# Nanobody variants against an MmcQ/YjbR family protein

The target was a bacterial MmcQ/YjbR family DNA-binding protein.

Target sequence: MGYPWLDEYCTAKRGAVRDYKVEWDAVRYLLCDKMFAMRGTEKTGRAIITLKLLPEEGEFLRRQYADIIPGYYMNKQHWNSVYLDGAVPEDVLRGMVDKSYELLLASLTKQQRAQVTGE

Starting nanobody, numbered sequentially along its chain: QVQLVESGGGSVQAGGSLRLSCAASGSVGDIYIIGWYRQAPGKQRELVAAIDSFGPISYADFVKGRFTISRDNAKNTVYLQMNSLKPEDTAVYYCKAYVMDRASPGSSNHYWGQGTQVTVSS

The predicted pose of the binder on its target:
């Protein structure tokens, strides 16, 4: 019913660091001190994961899946939240995690990116 | 960056079929959404179908069930199979790609093909 693989999938991304942000009561997944995913709850108590996408890609996915909403607590142009008790297919959520990580990776300096990828 | 070349348009009788192709070249690895829009005379361009690079597909309500979008990643080509064509489908069909801007991550560039005419006779 949920996504039991999600924590491990995010943490296994190359260079990823998992931490707990006490102030937000949220688990974060970081690359080079920048966040690509955050797991927490929205104000009604439902669990969410929040992921960064290009704005048009976020809009595309939100049209297809009711359980993807504009980012809760975050910049709504790039951040999107997925209900973890919802119906988003596992392969779509995996793809969103991958896209968020790749977008963050693209934002690094070439030297940082090479350090992370071994290139 | 990205160049898009449409083909496969033409004239067909109502009830017929056509298959459109959109061949992409250039920085094709940065395409994250590609699809088809159409424009009938005197109308605005409207989405027909689009596919995200990792698989999700969207169709406009008016074409659901009659048209199918697909992708051949080896050829960097996206197809629109159009069945059960109606005179109302007469339009210029455009390929459009949304491409990540590597120089400004978090932004995208949009590219259009030149369009291919589809004409459906009664």
């Amino acid at each position: 019913m949920g996504y039991p693989w999600l924590d491990e999938y995010c943490t296994a991304k190359r260079g990823a660091v998992r931490d707990y942000k006490v102030e937000w009561d949220a688990v974060r997944y970081l690359l080079c001190d920048k966040m690509f995913a955050m797991r927490g709850t929205e104000k009604t108590g439902r669990a969410i994961i929040t992921l960064k996408l290009l704005p048009e890609e976020g809009e595309f996915l939100r049209r297809q899946y009711a359980d993807i909403i504009p980012g809760y607590y975050m910049n709504k142009q790039h951040w999107n939240s997925v209900y973890l008790d919802g119906a988003v297919p596992e392969d779509v959520l995996r793809g969103m995690v991958d896209k968020s990580y790749e977008l963050l990776l693209a934002s690094l300096t070439k030297q940082q990116r090479a350090q992370v990828t071994g290139e | 960056q990205v160049q898009l070349v449409e083909s496969g348009g033409g004239s067909v009788q109502a009830g017929g079929s056509l298959r459109l192709s959109c061949a992409a070249s250039g920085s094709v690895g940065d395409i994250y959404i590609i699809g088809w829009y159409r424009q009938a005379p005197g109308k605005q361009r409207e989405l027909v179908a689009a596919i995200d690079s990792f698989g999700p597909i969207s169709y406009a309500d008016f074409v659901k069930g009659r048209f199918t979008i697909s992708r051949d990643n080896a050829k960097n080509t996206v197809y629109l199979q159009m069945n059960s064509l109606k005179p109302e489908d007469t339009a210029v069909y455009y390929c459009k790609a949304y491409v990540m801007d590597r120089a400004s991550p978090g932004s995208s560039n949009h590219y259009w093909g030149q369009g291919t005419q589809v004409t459906v006779s009664s």

Every structure and every effect on binding described here came from computational prediction, and none was measured.

## p.Pro56Trp

The first variant, p.Pro56Trp in the binder's CDR2, was computed to be strongly unfavorable. Proline had rested against target Leu61, and with tryptophan the nanobody could not be placed reliably. Perhaps the large indole did not fit, or the loop needed proline's rigidity. The starting sequence remained the working design.

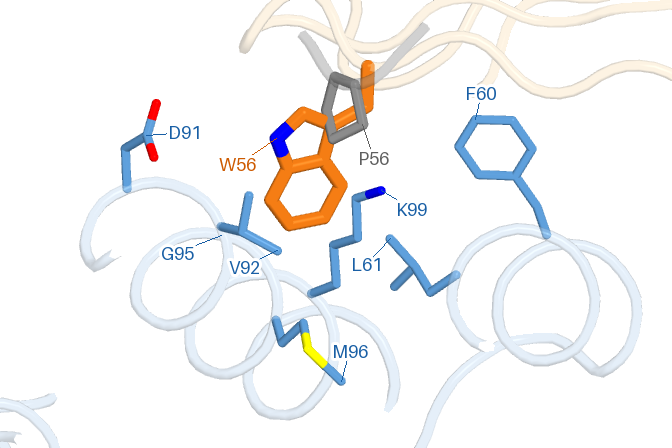
Binder p.Pro56Trp beside target Phe60, Leu61 and Val92, with the old side chain in gray, the new one in orange and target residues in blue. Throughout, dashed lines are the polar contacts of just the one model drawn; some don't hold up in repeat predictions, and the text doesn't count them.

## p.Arg102Trp

Over in CDR3, p.Arg102Trp was also computed to be highly unfavorable, and was dropped. Arginine had only grazed target Ala106, yet the variant had no dependable binding pose. So faint a contact did not explain so large an effect.

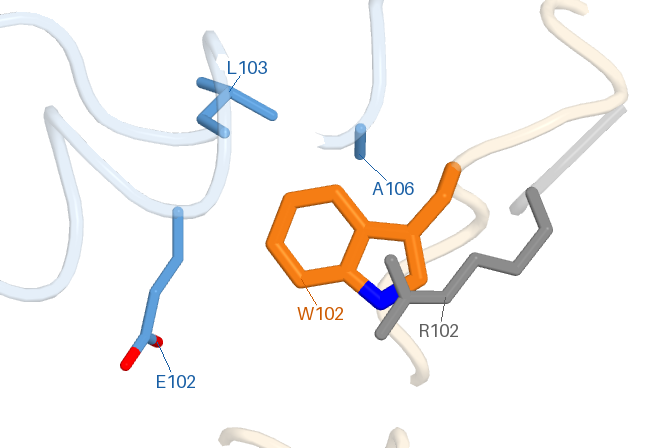
Binder p.Arg102Trp, superimposed on the earlier pose, near target Glu102, Leu103 and Ala106.

## p.Asp52Leu

The CDR2 substitution p.Asp52Leu was computed to be strongly favorable, and it entered the working design. Consider where the aspartate had sat: it formed a salt bridge with target Lys99, but also lay against Phe60 and the negatively charged Glu57. Leucine gave up the salt bridge, kept both other neighbors and reached target Leu61. Relief of charge repulsion, together with hydrophobic packing, probably outweighed the lost ion pair.

The surroundings shifted too. Binder Ile33 gained target Glu56, binder Pro56 gained Val92, and binder Phe54 exchanged Leu61 for Met96. Binder Ser108 lost its hydrogen bond to Glu56.

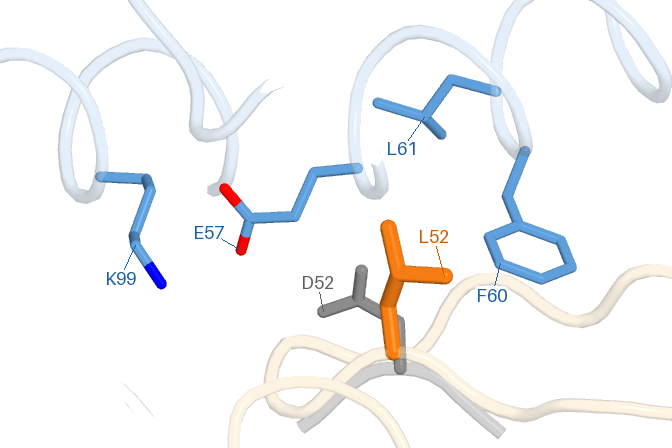
Binder p.Asp52Leu among target Glu57, Phe60, Leu61 and Lys99.

## p.Phe54Gln

Two residues along, p.Phe54Gln was computed to be unfavorable by a wide margin. The phenyl ring had lain against Gly95 and Met96 on a target helix, whereas glutamine yielded no trustworthy pose. Glycine leaves room on a helix surface, and a flat ring plausibly covered that spot better than a flexible polar chain could. Phenylalanine stayed.

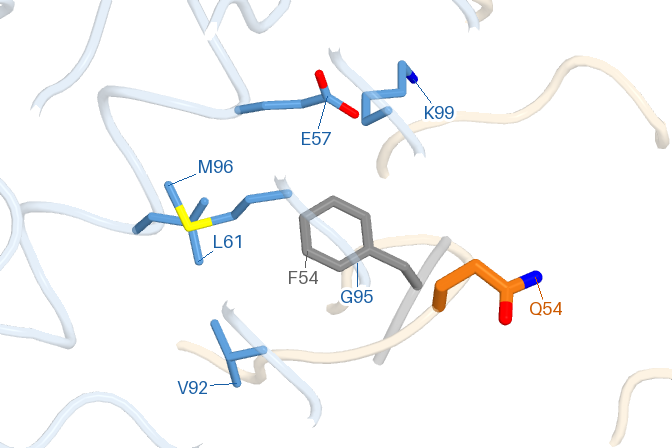
Binder p.Phe54Gln, overlaid on the earlier pose, with target Leu61, Gly95 and Met96.

## p.Phe54Val

At the same position, p.Phe54Val was computed to be strongly unfavorable and was likewise discarded. Again, a complex with the ring against target Gly95 and Met96 gave way to an uncertain placement. Hydrophobicity alone was apparently not enough, and the short, branched valine may have lacked the reach.

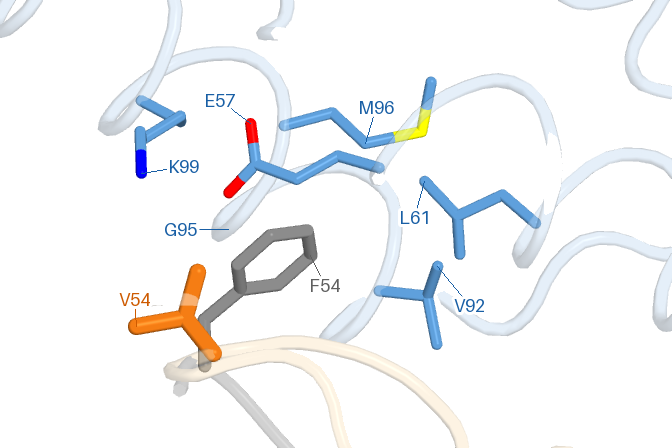
Binder p.Phe54Val, overlaid on the earlier pose, with target Val92, Gly95 and Met96.

## p.His110Lys

Next came p.His110Lys in CDR3, which was computed to be neutral. You might expect a positive charge to help near target Glu56, but lysine merely brushed that residue, as histidine had in this model. No salt bridge appeared, and the working design kept histidine.

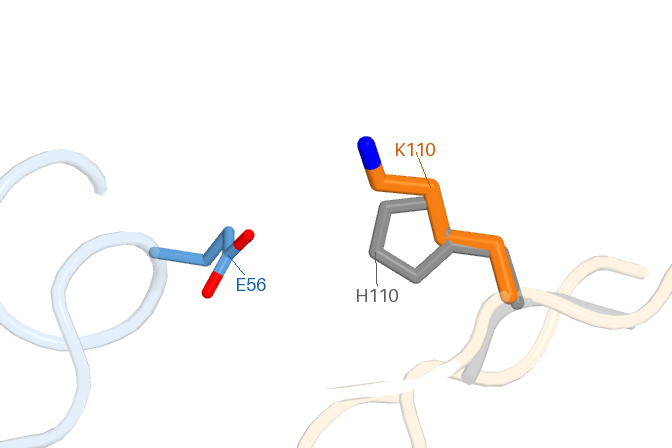
Binder p.His110Lys next to target Glu56.

## p.Tyr98Ile

Also in CDR3, p.Tyr98Ile was computed to be favorable and was carried forward. Tyrosine had touched target Glu56 and Phe60, while isoleucine kept only Glu56. Notice, though, what happened elsewhere: binder Phe54 regained target Leu61, binder Met100 met Leu103, and the backbone of binder Ile57 hydrogen-bonded to Gln64. The smaller side chain may have let the loops settle more snugly.

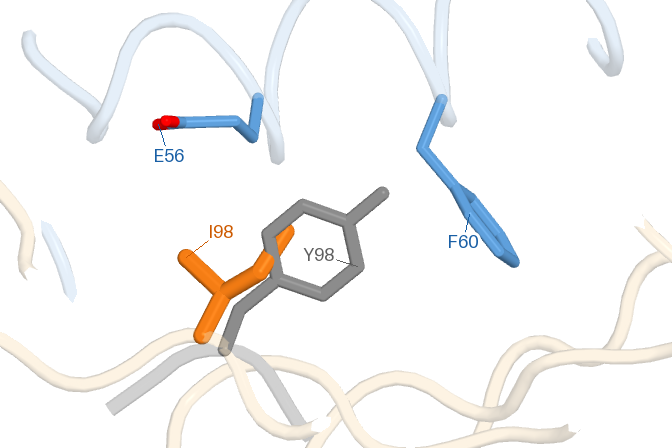
Binder p.Tyr98Ile with target Glu56 and Phe60.

## p.Tyr32Ala

In CDR1, p.Tyr32Ala was computed to be favorable, so it joined the working design. Tyrosine had spanned target Leu54, Glu57, Lys99 and Leu103, and alanine touched only Glu57. Binder Ser53 also lost its hydrogen bond to Lys99, while binder Phe54 and Met100 parted from target Val92 and Ala106, respectively. These losses did not explain the improvement. One possibility is that the ring had been crowding the interface.

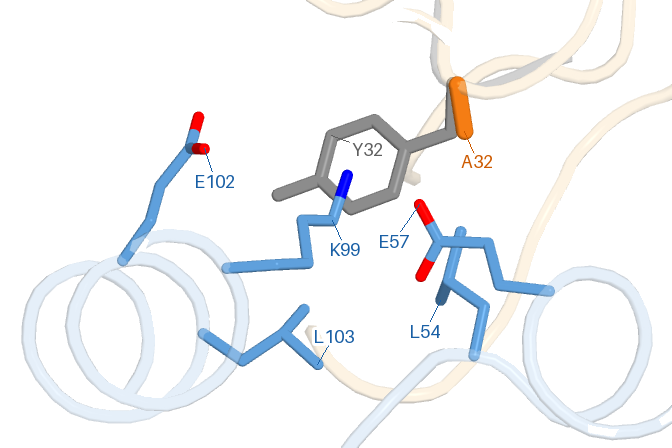
Binder p.Tyr32Ala facing target Leu54, Glu57, Lys99 and Leu103.

## p.Gly106Leu

The computed effect of p.Gly106Leu, in CDR3, was negligible. Glycine had made a backbone hydrogen bond to target His78. Leucine preserved it and added packing against target Lys52 and His78, but the extra contact brought no evident benefit, and glycine was retained.

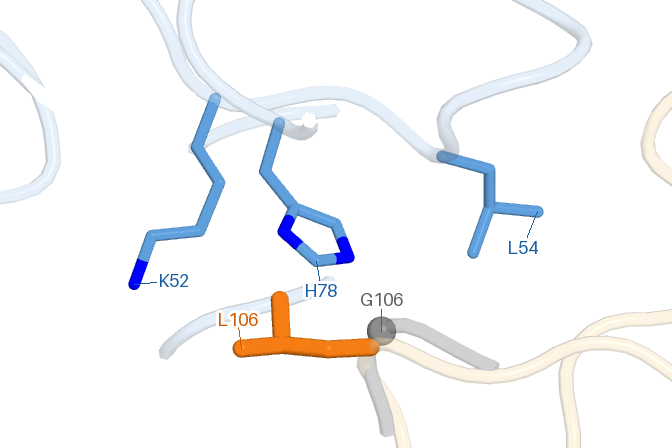
Binder p.Gly106Leu near target Lys52, Leu54 and His78.

## p.Ile33Met

Back in CDR1, p.Ile33Met was computed to be essentially neutral and was not adopted. Isoleucine had contacted target Glu56, Glu57 and Phe60, and methionine let go of Glu57. Meanwhile, binder Ala50 and Pro56 picked up Phe60, and binder Phe54 lost target Leu61. The gains and losses seemed to cancel.

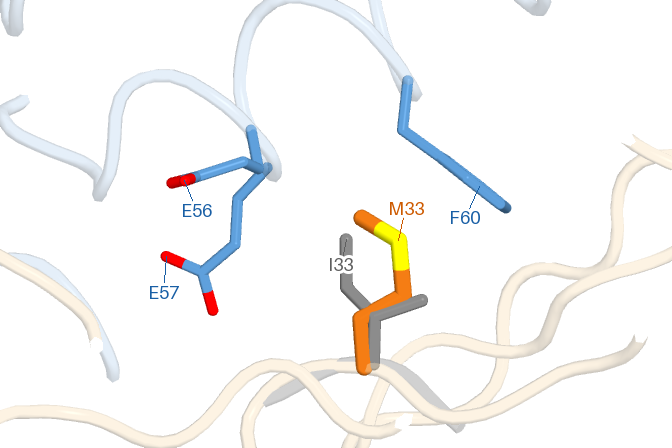
Binder p.Ile33Met alongside target Glu56, Glu57 and Phe60.

## p.Ile57Leu

An exchange of isomers in CDR2, p.Ile57Leu, was computed to make little difference. Isoleucine had hydrogen-bonded to target Gln64 through its backbone, whereas leucine only skimmed Phe60 and Gln64. That bond was perhaps a minor contributor. The working design stood unchanged.

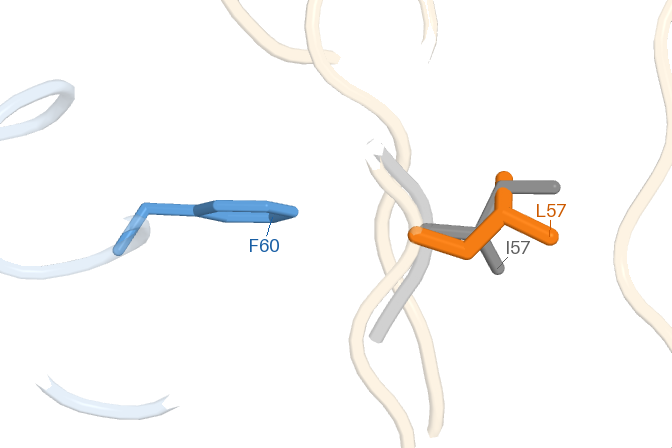
Binder p.Ile57Leu beside target Phe60.

## p.Ser108Asp

The CDR3 variant p.Ser108Asp was computed to be unfavorable and was set aside. In the working design, serine was once more hydrogen-bonded to target Glu56. Aspartate replaced that bond with a close approach between two negative charges, a likely source of the penalty.

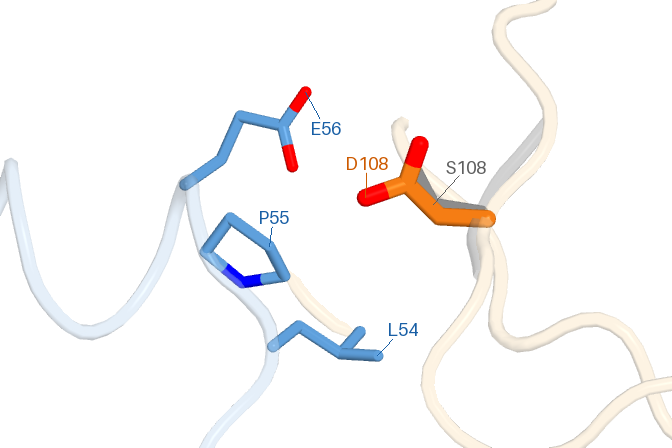
Binder p.Ser108Asp with target Leu54, Pro55 and Glu56.

## p.Phe54Asn

Returning to CDR2, p.Phe54Asn was computed to be unfavorable. Phenylalanine had covered target Leu61, Gly95 and Met96, while asparagine touched Gly95 and Lys99. Target Lys99 also gained packing from binder Leu52 and a hydrogen bond from binder Ser53, apparently too little compensation. Taken with glutamine and valine, this suggested a need for a large hydrophobic side chain, and phenylalanine remained.

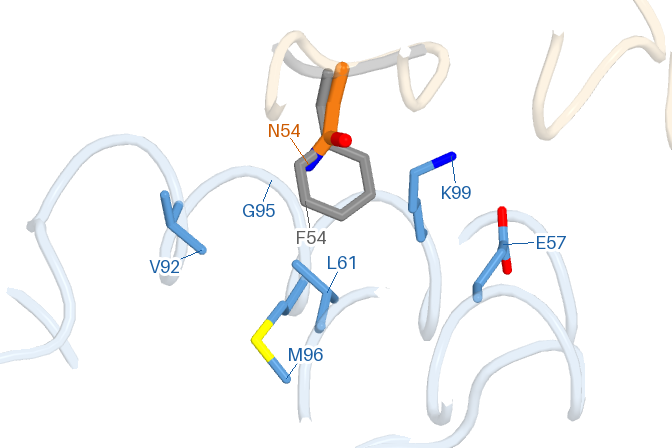
Binder p.Phe54Asn among target Leu61, Gly95, Met96 and Lys99.

## p.Ile33Phe

With p.Ile33Phe in CDR1, the computed result was unfavorable, and isoleucine stayed. The ring kept target Phe60 but lost both Glu56 and Glu57. Recall that methionine had held on to Glu56 and was tolerated. An aliphatic chain probably followed this helix surface better than a rigid ring did.

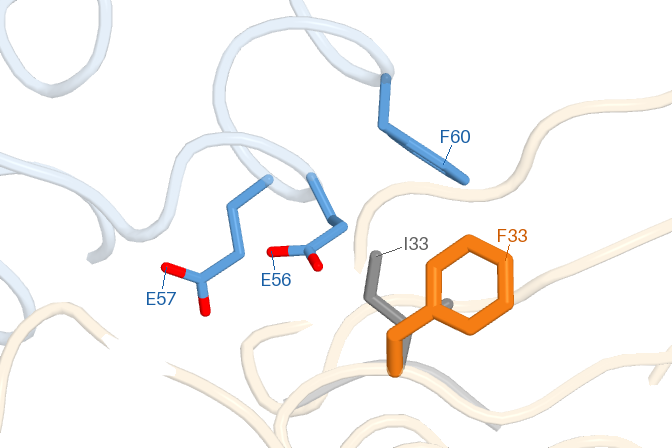
Binder p.Ile33Phe facing target Glu56, Glu57 and Phe60.

## p.Ser108Arg

In CDR3, p.Ser108Arg was computed to be unfavorable and was not kept. Where serine had hydrogen-bonded to target Glu56, arginine formed a salt bridge with it and leaned against both it and Pro55. Binder Pro56 gained target Phe60 as well. Those contacts did not account for the decline. Since aspartate had also fared worse, the position may have suited a small, uncharged residue.

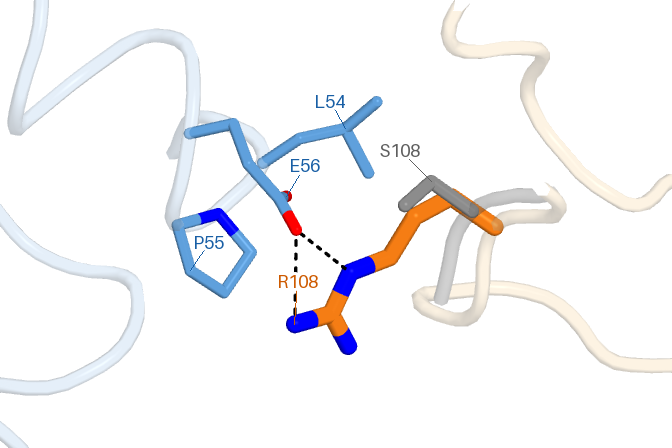
Binder p.Ser108Arg near target Leu54, Pro55 and Glu56.

## The design with p.Tyr32Ala, p.Asp52Leu and p.Tyr98Ile

The best design overall carried these three substitutions. It was computed to be far more favorable than the start, and its interface was predicted with confidence.

Final sequence: QVQLVESGGGSVQAGGSLRLSCAASGSVGDIAIIGWYRQAPGKQRELVAAILSFGPISYADFVKGRFTISRDNAKNTVYLQMNSLKPEDTAVYYCKAIVMDRASPGSSNHYWGQGTQVTVSS

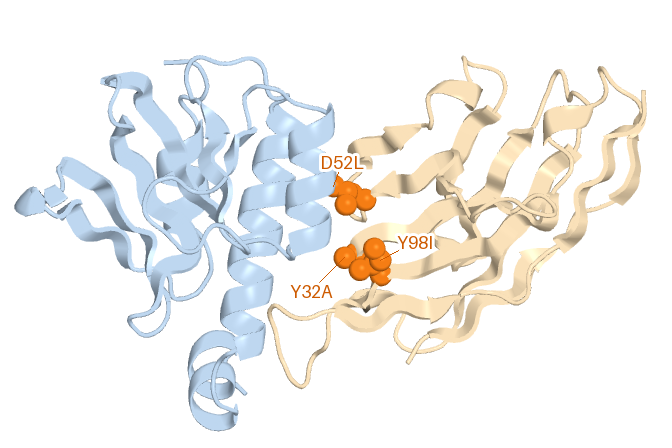
The whole final complex, with the target in pale blue, the binder in pale orange and side chains that differ from the start as orange spheres.

So what did this target want from a binder? The predictions favored a hydrophobic CDR2, with Leu52, Phe54 and Pro56 covering the helical surface formed by target Phe60, Leu61, Val92, Gly95 and Met96. Beside target Glu56 and Glu57, they favored modest, uncharged binder side chains: alanine at 32, isoleucine or methionine at 33, isoleucine at 98 and a hydrogen-bonding serine at 108. Binder positions 57, 106 and 110 each tolerated the one alternative tried.

The predictions argued against aspartate at binder position 52, small or polar replacements for Phe54, and either charge at 108. They also disfavored the aromatic residues examined at 32, 33, 56, 98 and 102, which left 54 as the one varied position where an aromatic ring was clearly preferred.